The target was the HicB-like antitoxin of toxin-antitoxin system domain-containing protein from Rhodospirillales, or possibly one domain of it.

Target sequence (residues unprefixed below): MNASAYPVIVRPLPPEQGVGYVAEVPDLPGCTAGGATPADASTAALDAIAAWIENARRTGEPVPPPSERLREVTQ

Starting antibody Fv (heavy chain H: and light chain L:, each numbered sequentially): VH: EVQLQQSGAELVKPGASVKLSCTASGFTSDDFFIHWVKQRPEQGLEWIGRILFETGKTKYDPKFQGKATITADTSSNAAYLQLSSLTSEDTAVYFCARLSEYTTYWGQGTLVTVSS VL: DIVLTQSPASLAVSLGQRATISCRASESLPVISPFYFHWYQQKPGQPPKLLIYRGSELDSGIPTRFSGSGSRTDFTLTINPVEADDVATYYCQQGLFPPVAFGGGTKLEIK

Folding the sequences together gives this model.
């Protein structure tokens, strides 16, 4: 699987946590990255996705596919 | 096996430039950062910057902007660190590294000695 | 920019005793993500060796006498019991937000 195929959500940190942006990857639980700008966070997300997948394979866990495949939507 | 292999030691004169290499093997994709880290003799670790291997996008610590240039070549699986206008303050071991959330991989380091 | 301050700068510990190394971040690390917060051991002439990742997880092959704890601004590496092979310099590192920061290091010696 290619890291760029995963949807990434970039949002600012909550005000109480400082200035910056966090990238989250909904299809990969716990996969996050950060940066001073939205572009920096998006770039860091590619590395974070690659690392998540490497770790999942090293530990024998399945790699969820990118959500562009629509099987079910609840709510 | 994941490996980062660095080029050999450099002995250079003040004012010159040097280009160090870091060859990556055993990685399963090109969507990863290669980081460069400086360590002066008997001193701590200083982050220089990073490059996303696939895209060539870089980020630097501000104190190394103008000093360091990081590039990558996916066809040779190598990242490079160029240091310009060398001074004695640049005498150090330079590491390349993959610094992920789950594990890290480090090259063996390249000693650069700046001597007149 | 996040600055990591390690203490102490050097530490002498008897074999079999507990060593405690502290790392304080200048800004609270976000609670909403696992941290690129690591502890390394470095011996002369070698690259850093990962001991603890994500603040508290042991890297493969690292003895359980090493442990990491803490969150937000205050992190601790504990070595208990200290053995002769533990003579080295120890570094903390955060990497979520560039610039990536390393602590100044703690040199551990046996007394």
């Amino acid at each position: 699987m290619n890291a760029s195929a995963y949807p990434v959500i970039v949002r600012p940190l909550p005000p109480e946590q400082g200035v910056g942006y966090v990238a989250e990857v909904p299809d990969l639980p716990g996969c996050t990255a950060g940066g001073a700008t939205p572009a920096d966070a998006s770039t860091a997300a590619l590395d974070a996705i690659a690392a998540w997948i490497e770790n999942a394979r090293r530990t024998g866990e399945p790699v969820p596919p990118p959500s562009e495949r629509l099987r079910e939507v609840t709510q | 096996e994941v490996q980062l292999q660095q080029s050999g030691a450099e002995l250079v004169k003040p004012g010159a430039s040097v280009k160090l290499s870091c060859t990556a093997s055993g990685f399963t994709s090109d969507d990863f950062f290669i980081h460069w880290v400086k360590q002066r003799p008997e001193q701590g670790l200083e982050w220089i910057g990073r490059i996303l291997f696939e895209t060539g996008k870089t980020k630097y610590d501000p104190k190394f902007q103008g000093k360091a240039t990081i590039t990558a070549d996916t066809s040779s699986n190598a990242a490079y660190l160029q240091l310009s206008s060398l001074t004695s303050e640049d005498t150090a071991v330079y590491f390349c590294a993959r610094l992920s959330e789950y594990t890290t991989y480090w090259g063996q380091g390249t000693l650069v000695t700046v001597s007149s | 920019d996040i600055v990591l301050t390690q203490s102490p700068a050097s530490l002498a510990v008897s074999l079999g005793q507990r060593a405690t190394i502290s790392c304080r971040a200048s800004e609270s690390l976000p609670v909403i993500s696992p941290f690129y917060f690591h502890w390394y051991q470095q011996k002369p002439g070698q690259p850093p060796k990962l001991l603890i990742y994500r603040g508290s997880e042991l890297d493969s092959g690292i003895p359980t006498r090493f442990s990491g704890s803490g969150s937000r601004t205050d992190f601790t590496l504990t070595i208990n019991p200290v053995e002769a092979d533990d003579v080295a310099t120890y570094y903390c590192q955060q990497g979520l937000f560039p610039p990536v920061a390393f602590g100044g290091g703690t040199k551990l010696e046996i007394k």

All structures and binding outcomes described here came from prediction, and none was measured.

## Mutant 1

With H:R98K + H:Y102N, predicted affinity fell far below that of the starting design, the first incumbent. Both positions lay in CDR-H3, where H:R98 had formed salt bridges with D47 and E54 on a target helix, and H:Y102 had packed against A51, W52 and N55. The mutant could not be placed on the target with confidence. Lysine has less reach than arginine and asparagine lacks a ring, so either substitution could have been responsible.

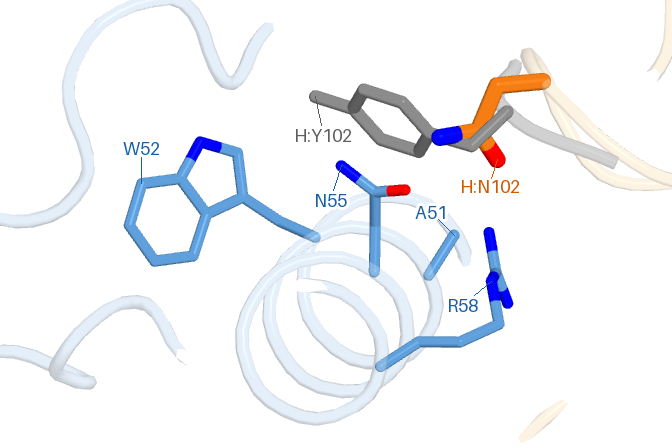
H:Y102N near A51, W52, N55 and R58, with the old side chain in gray, the new one in orange and target residues in blue. In every panel, a dashed line is a polar contact in that particular model; the description keeps to bonds found in a majority of the models.

## Mutant 2

H:R98Q + L:Y36A likely made a far poorer binder than the incumbent. Again, no reliable binding orientation emerged. Glutamine removed the positive charge that had paired with D47 and E54, while alanine removed a CDR-L1 ring that had only grazed T32 and A48. The lost salt bridges offered the more obvious explanation, although the two effects could not be separated.

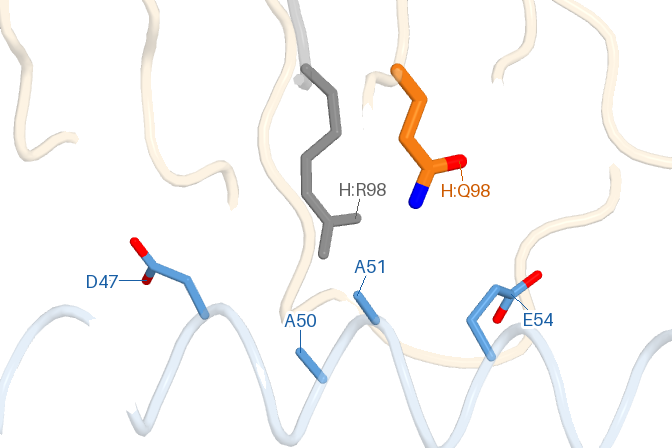
H:R98Q beside target residues D47, A50, A51 and E54.

## Mutant 3

The H:L52I + H:Y102F variant underperformed the incumbent by a wide margin in predicted binding. In CDR-H2, H:L52 had packed against T43 and L46, but isoleucine, which branches closer to the backbone, merely brushed T43. H:F102 kept A51 and W52 and exchanged N55 for G30 and C31. Elsewhere, H:D31 lost its hold on A3 and L:L96 left A33, while L:V31 gained Q17. A poorer fit against the helix was one plausible cause.

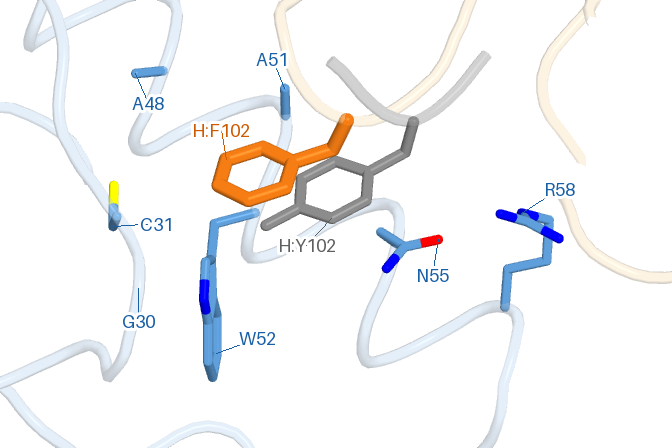
H:Y102F with target residues G30, C31, A48, A51, W52, N55 and R58.

## Mutant 4

With H:F33W + L:L96Y, predicted engagement with the target weakened. H:F33 in CDR-H1 had rested on T43, A44 and D47, with its backbone hydrogen-bonded to D47. Tryptophan added another bond to D47 but gave up T43. In CDR-L3, L:L96 had packed on strand residues A33 and G34, whereas tyrosine only skimmed L13 and G34. H:S29 gained A50, but H:D31 lost A3 and L46. The larger rings may have disturbed more packing than they supplied.

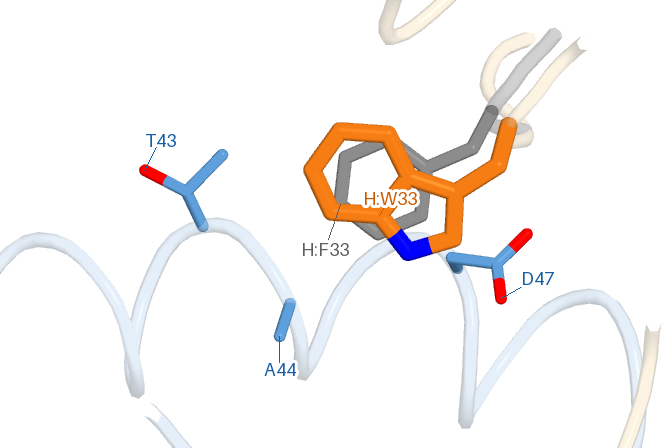
H:F33W next to target residues T43, A44 and D47.

## Mutant 5

H:E54A + H:Y102F raised predicted binding, and both substitutions were carried forward in a new incumbent. H:F102 packed on W52 and N55, though less on A51 than tyrosine had. Position H:54 in CDR-H2 made no persistent contact before or after, so the contacts did not explain the gain. Removing a negative charge might have suited this acidic target. Since H:Y102F had also appeared in mutant 3, suspicion for that loss shifted toward H:L52I.

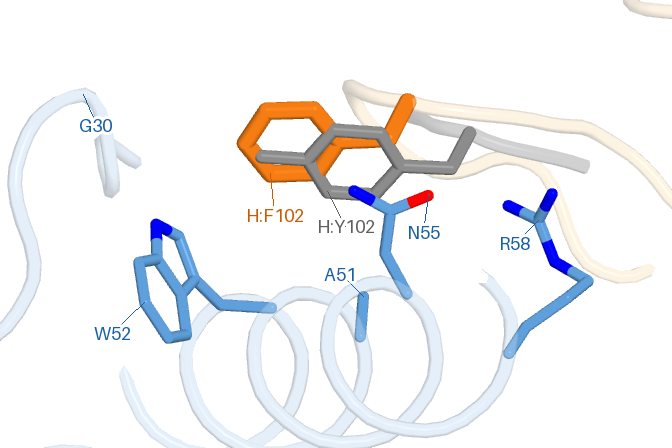
H:Y102F among target residues G30, A51, W52, N55 and R58.

## Mutant 6

After H:F32Y + H:Y105D, predicted binding remained comparable, and the incumbent was retained. Either ring at H:32 in CDR-H1 made only glancing contact with D47. At the end of CDR-H3, aspartate gave up the faint contact of H:Y105 with R58. Both positions lay at the margin of this interface, which probably explained their tolerance.

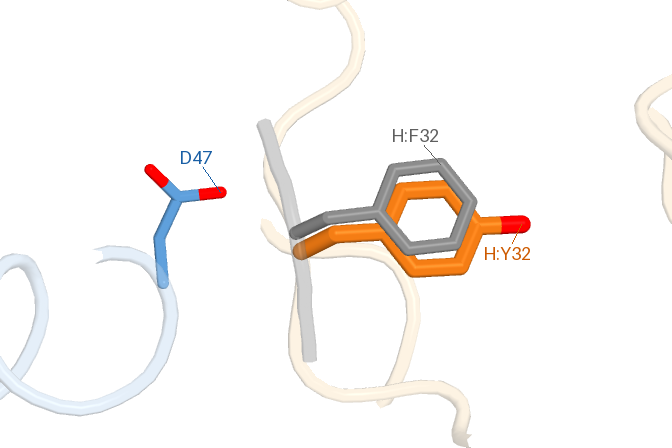
H:F32Y beside target residue D47.

## Mutant 7

Predicted affinity for H:E101D + L:L96F was essentially unaltered, so neither substitution was kept. H:E101 in CDR-H3 had lightly touched G30, C31 and T32, and the shorter aspartate kept the same charge while still grazing G30 and T32. L:F96 preserved the packing on A33 and G34 and extended it to V22. The strand surface evidently had room for a ring, but the added contact brought no net benefit.

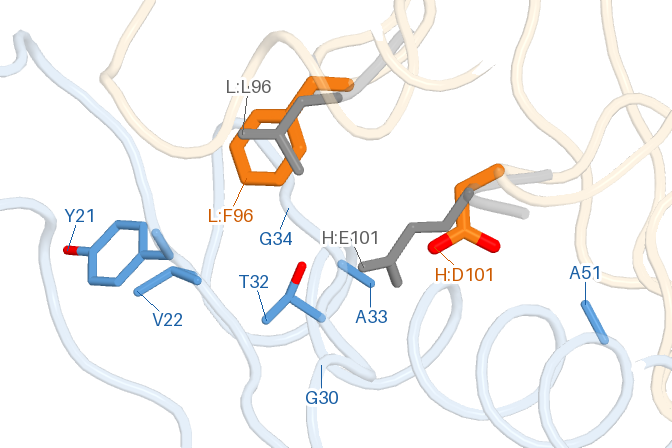
L:L96F and H:E101D with target residues Y21, V22, G30, T32, A33, G34 and A51.

## Mutant 8

H:F32Q + H:Y105W was predicted to bind far more poorly than the incumbent. H:Q32 grazed D47 just as phenylalanine had, H:W105 packed on E54 instead of brushing R58, and H:K57 gained a hydrogen bond to T43. These contacts did not account for the loss. Mutant 6 had tolerated changes at both positions, so losing the ring at H:32 or adding bulk at H:105 may have unsettled the loops themselves.

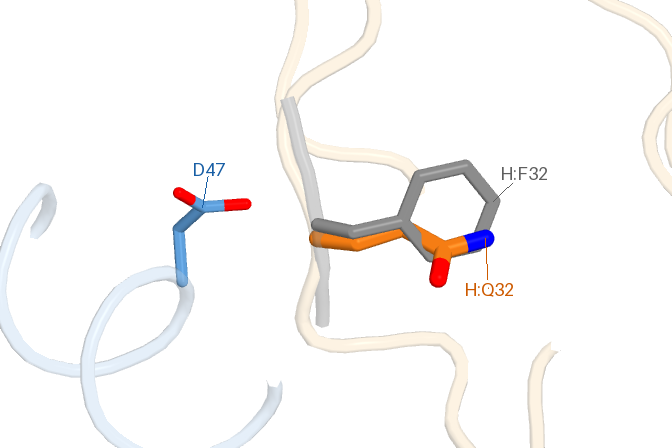
H:F32Q beside target residue D47.

## Mutant 9

In modelled binding, the H:R98Y + L:P30F variant fell far short of the incumbent. Its position on the target was left uncertain. H:R98 had bridged D47 and E54 and also bonded to the D47 backbone, whereas L:P30 in CDR-L1 had only brushed L13 and Q17. Lysine, glutamine and tyrosine at H:98 had now each accompanied the loss of a dependable pose. This suggested a need for arginine's long, charged side chain, although every test included another substitution.

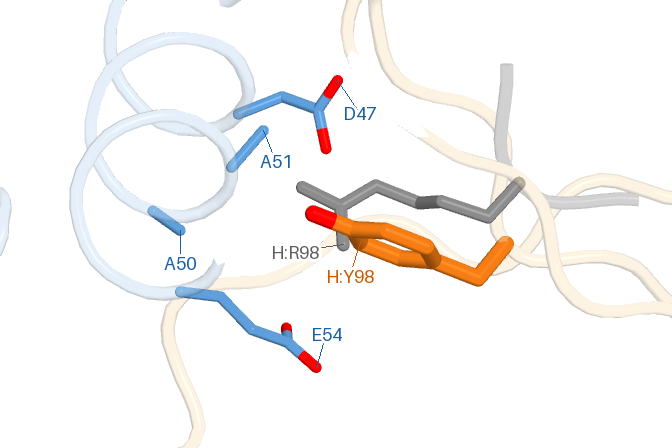
H:R98Y near target residues D47, A50, A51 and E54.

## Mutant 10

With H:F53P + H:E101Q, predicted engagement strengthened, and this mutant became the incumbent. Neither residue at H:53 in CDR-H2 made lasting contact. H:Q101 stayed in light contact with G30, C31 and T32 and also reached A48. The larger changes lay elsewhere: H:F32 settled onto A50, A51 and E54, while H:R98 released D47 and H:D31 stopped packing on A3. Proline may have reshaped its loop, or neutral glutamine may have sat more comfortably near backbone carbonyls.

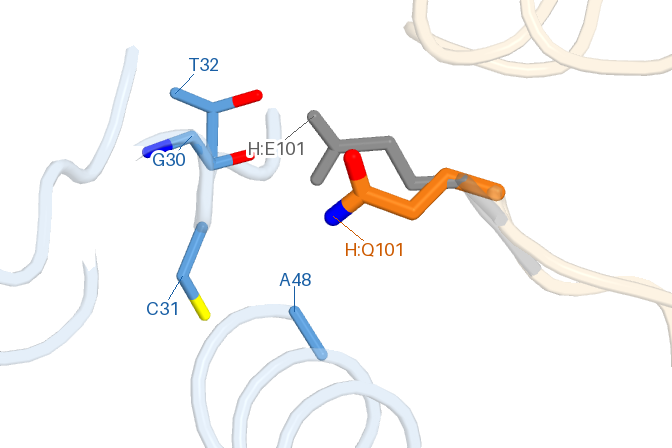
H:E101Q with target residues G30, C31, T32 and A48.

## Mutant 11

H:L52I + L:F97G sent predicted binding far below the incumbent's. As in mutant 3, H:I52 lost L46 and scarcely reached T43. L:F97 in CDR-L3 had covered L13, G34 and G35, and glycine made no stable contact. The binder shifted, pulling H:F32 off A50, A51 and E54. A restored salt bridge from H:R98 to D47 and a bond from L:Y36 to the A33 backbone did not compensate. Exposed target glycines offer a flat surface, which probably suited the lost ring.

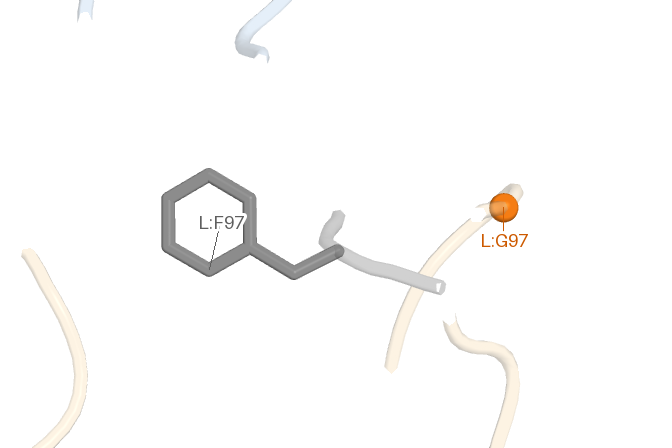
L:F97G, with the old binder laid onto the new pose and no target residue close enough to be drawn.

## Mutant 12

Predicted binding after H:Q101V + H:F102Y stayed close to that of the incumbent, which was kept. Valine gave up the light contacts of H:Q101, while H:Y102 packed on A51, W52 and N55 just as phenylalanine had. H:D31 regained A3, but L:F35 stopped packing on T32, and L:Y36 on T32 and A33. The ring at H:102 appeared to matter more than the presence or absence of its hydroxyl.

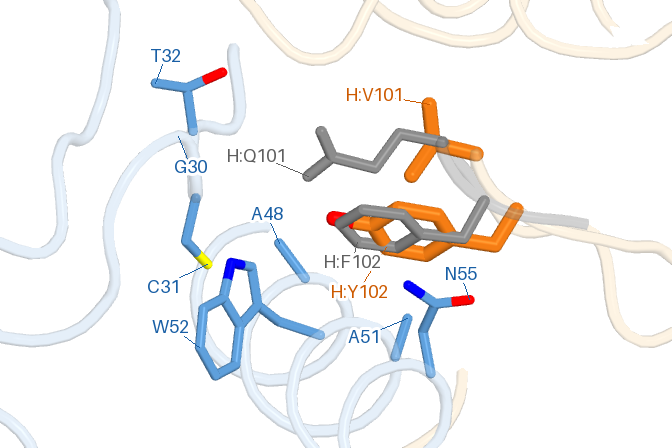
H:F102Y and H:Q101V with target residues G30, C31, T32, A48, A51, W52 and N55.

## Mutant 13

Predicted affinity for H:F33Y + L:Y36D was compromised. H:Y33 kept all the phenylalanine's contacts and added a hydrogen bond to the A44 backbone, while H:D31 and H:K57 also gained bonds. However, L:Y36 had packed on T32 and A33 and bonded to the T32 backbone, and aspartate did neither. L:F35 also left T32. A short, charged side chain probably suited this uncharged strand poorly, making L:Y36D the likelier cause.

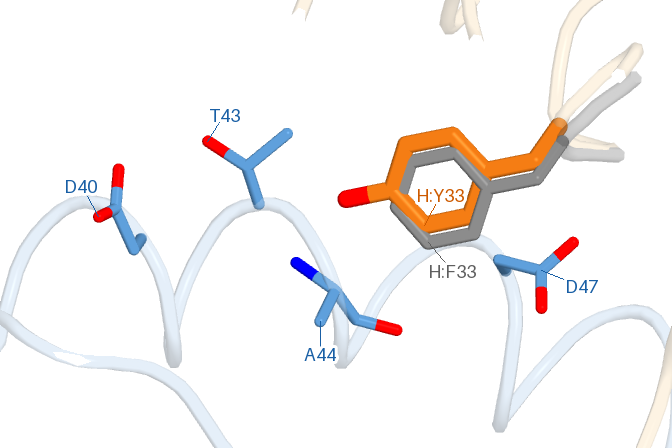
H:F33Y with target residues D40, T43, A44 and D47.

## Mutant 14

H:F32Y + L:V31T + L:L96W was likely on par with the incumbent as a binder and was not adopted. H:Y32 traded packing on E54 for hydrogen bonds to E54 and the A50 backbone. L:T31 in CDR-L1 bonded to Q17, which valine had only grazed, and L:W96 extended its packing from A33 to V22 and G34. H:D31 gained contacts too, but L:F35 and L:Y36 lost their strand packing. Gains and losses may have cancelled, particularly as new hydrogen bonds must displace water.

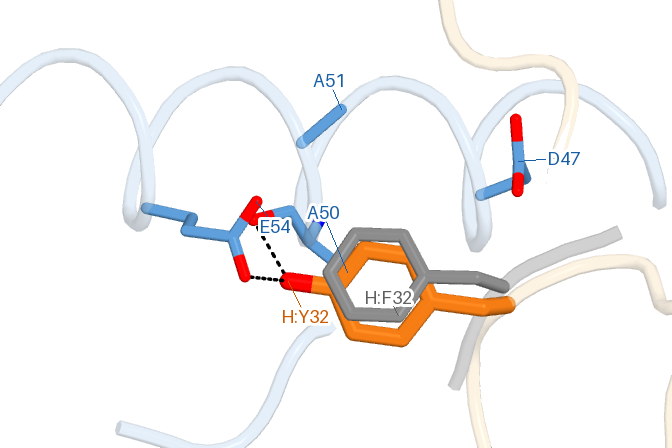
H:F32Y among target residues D47, A50, A51 and E54.

## Mutant 15

The H:F27Y + H:D31Y + H:L99F variant outperformed the incumbent in predicted binding and replaced it. In CDR-H1, H:F27 had only brushed E54, whereas tyrosine packed on E54 and R57 and hydrogen-bonded to R57. H:D31 had skimmed L46, D47 and A50, whereas H:Y31 packed on N2, A3 and L46 and bonded to N2 and S4. In CDR-H3, H:F99 grazed D47 where leucine had made no regular contact.

H:Q101 also gained a bond to the G30 backbone, H:Y105 bonded to E54 and L:V31 packed on Q17, while H:F32 left A51. The tyrosines plausibly helped by offering both a ring and a hydroxyl to partly polar surfaces, but no substitution was tested alone.

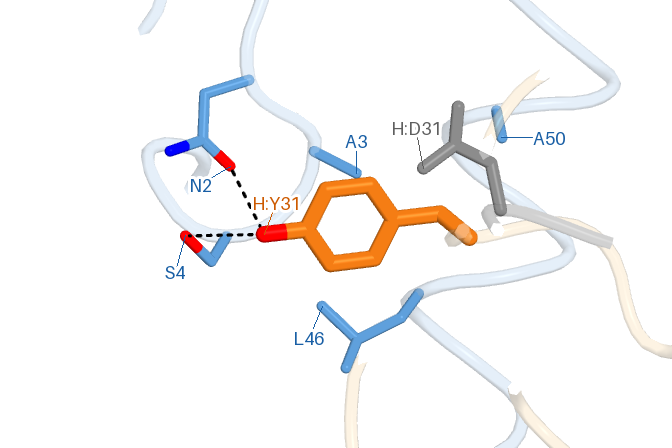
H:D31Y with target residues N2, A3, S4, L46 and A50.

## Mutant 16

With H:Y31F + H:F102V + H:Y105H, predicted engagement faded sharply. H:F31 still packed on the target's N-terminus and L46 but could not bond to N2 or S4. H:V102 kept N55 and lost A51 and W52, and H:H105 lost the hydrogen bond to E54. H:R98 switched from E54 to D47, H:Q101 released G30, and L:P30 came off Q17. Several supports disappeared together, so their individual importance remained unclear.

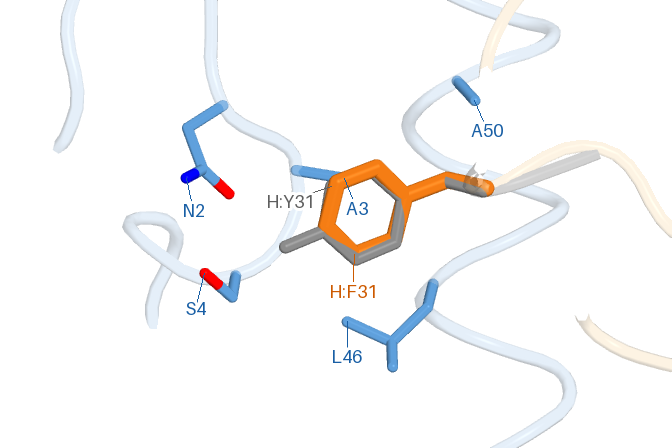
H:Y31F with target residues N2, A3, S4, L46 and A50.

## Mutant 17

H:R50T + L:Y36G lowered predicted binding greatly relative to the incumbent. H:R50 in CDR-H2 had made only marginal contact with A44, and threonine lost even that. L:G36 gave up the bond to T32 and the packing on T32 and A33. H:F32 and L:F97 gained some packing, but H:Y27 came away from E54 and R57. Alanine, aspartate and glycine at L:36 had all accompanied losses, suggesting that the tyrosine helped to seat the binder.

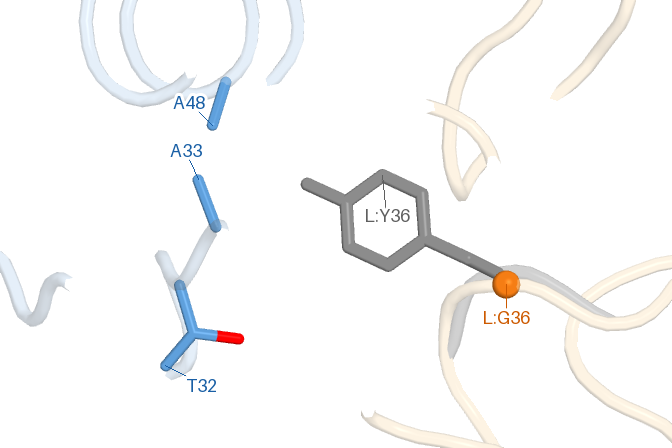
L:Y36G near target residues T32, A33 and A48.

## The final design and the target's preferences

Mutant 15 was the best design overall, with a confidently modelled interface and far better predicted binding than the start. It carried H:F27Y + H:D31Y + H:F53P + H:E54A + H:L99F + H:E101Q + H:Y102F, with the light chain unchanged.

Final sequence: VH: EVQLQQSGAELVKPGASVKLSCTASGYTSDYFFIHWVKQRPEQGLEWIGRILPATGKTKYDPKFQGKATITADTSSNAAYLQLSSLTSEDTAVYFCARFSQFTTYWGQGTLVTVSS VL: DIVLTQSPASLAVSLGQRATISCRASESLPVISPFYFHWYQQKPGQPPKLLIYRGSELDSGIPTRFSGSGSRTDFTLTINPVEADDVATYYCQQGLFPPVAFGGGTKLEIK

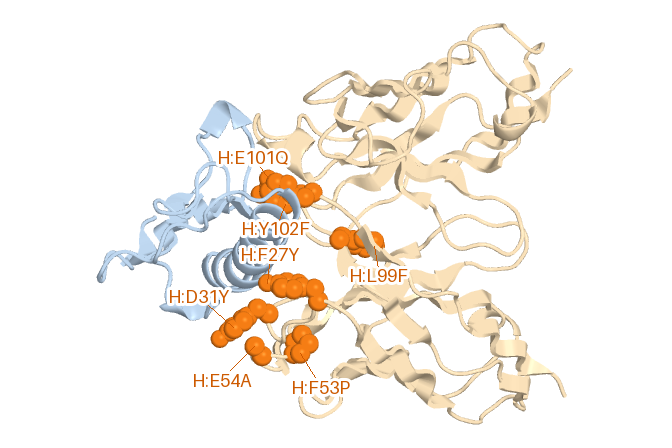
The whole final complex, with the target in pale blue, the binder in pale orange and side chains that differ from the start as orange spheres.

Along the target helix from D40 to R57, the predictions favored positive charges facing acidic residues: H:R98 at E54 and, though never varied, H:K59 at D40. They favored leucine at H:52 against T43 and L46, phenylalanine at H:33 over T43, A44 and D47, and aromatic rings at H:32 beside A50 and H:102 beside W52. At the polar edges, the best design used tyrosines at H:27, H:31 and H:105 to bond to R57, the N-terminus and E54, respectively.

On the strand from T32 to G35, the predictions favored tyrosine at L:36 and phenylalanine at L:97. Neutral H:Q101 bonded to the backbone of G30 and T32, although that position and L:96 tolerated some variation.

Because substitutions always came in combination, these preferences remained inferences. The predictions argued against replacing H:R98, putting isoleucine at H:52, or removing the rings at H:32, H:102, L:36 and L:97, and they gave little reward for extra hydrogen bonds when established packing was lost.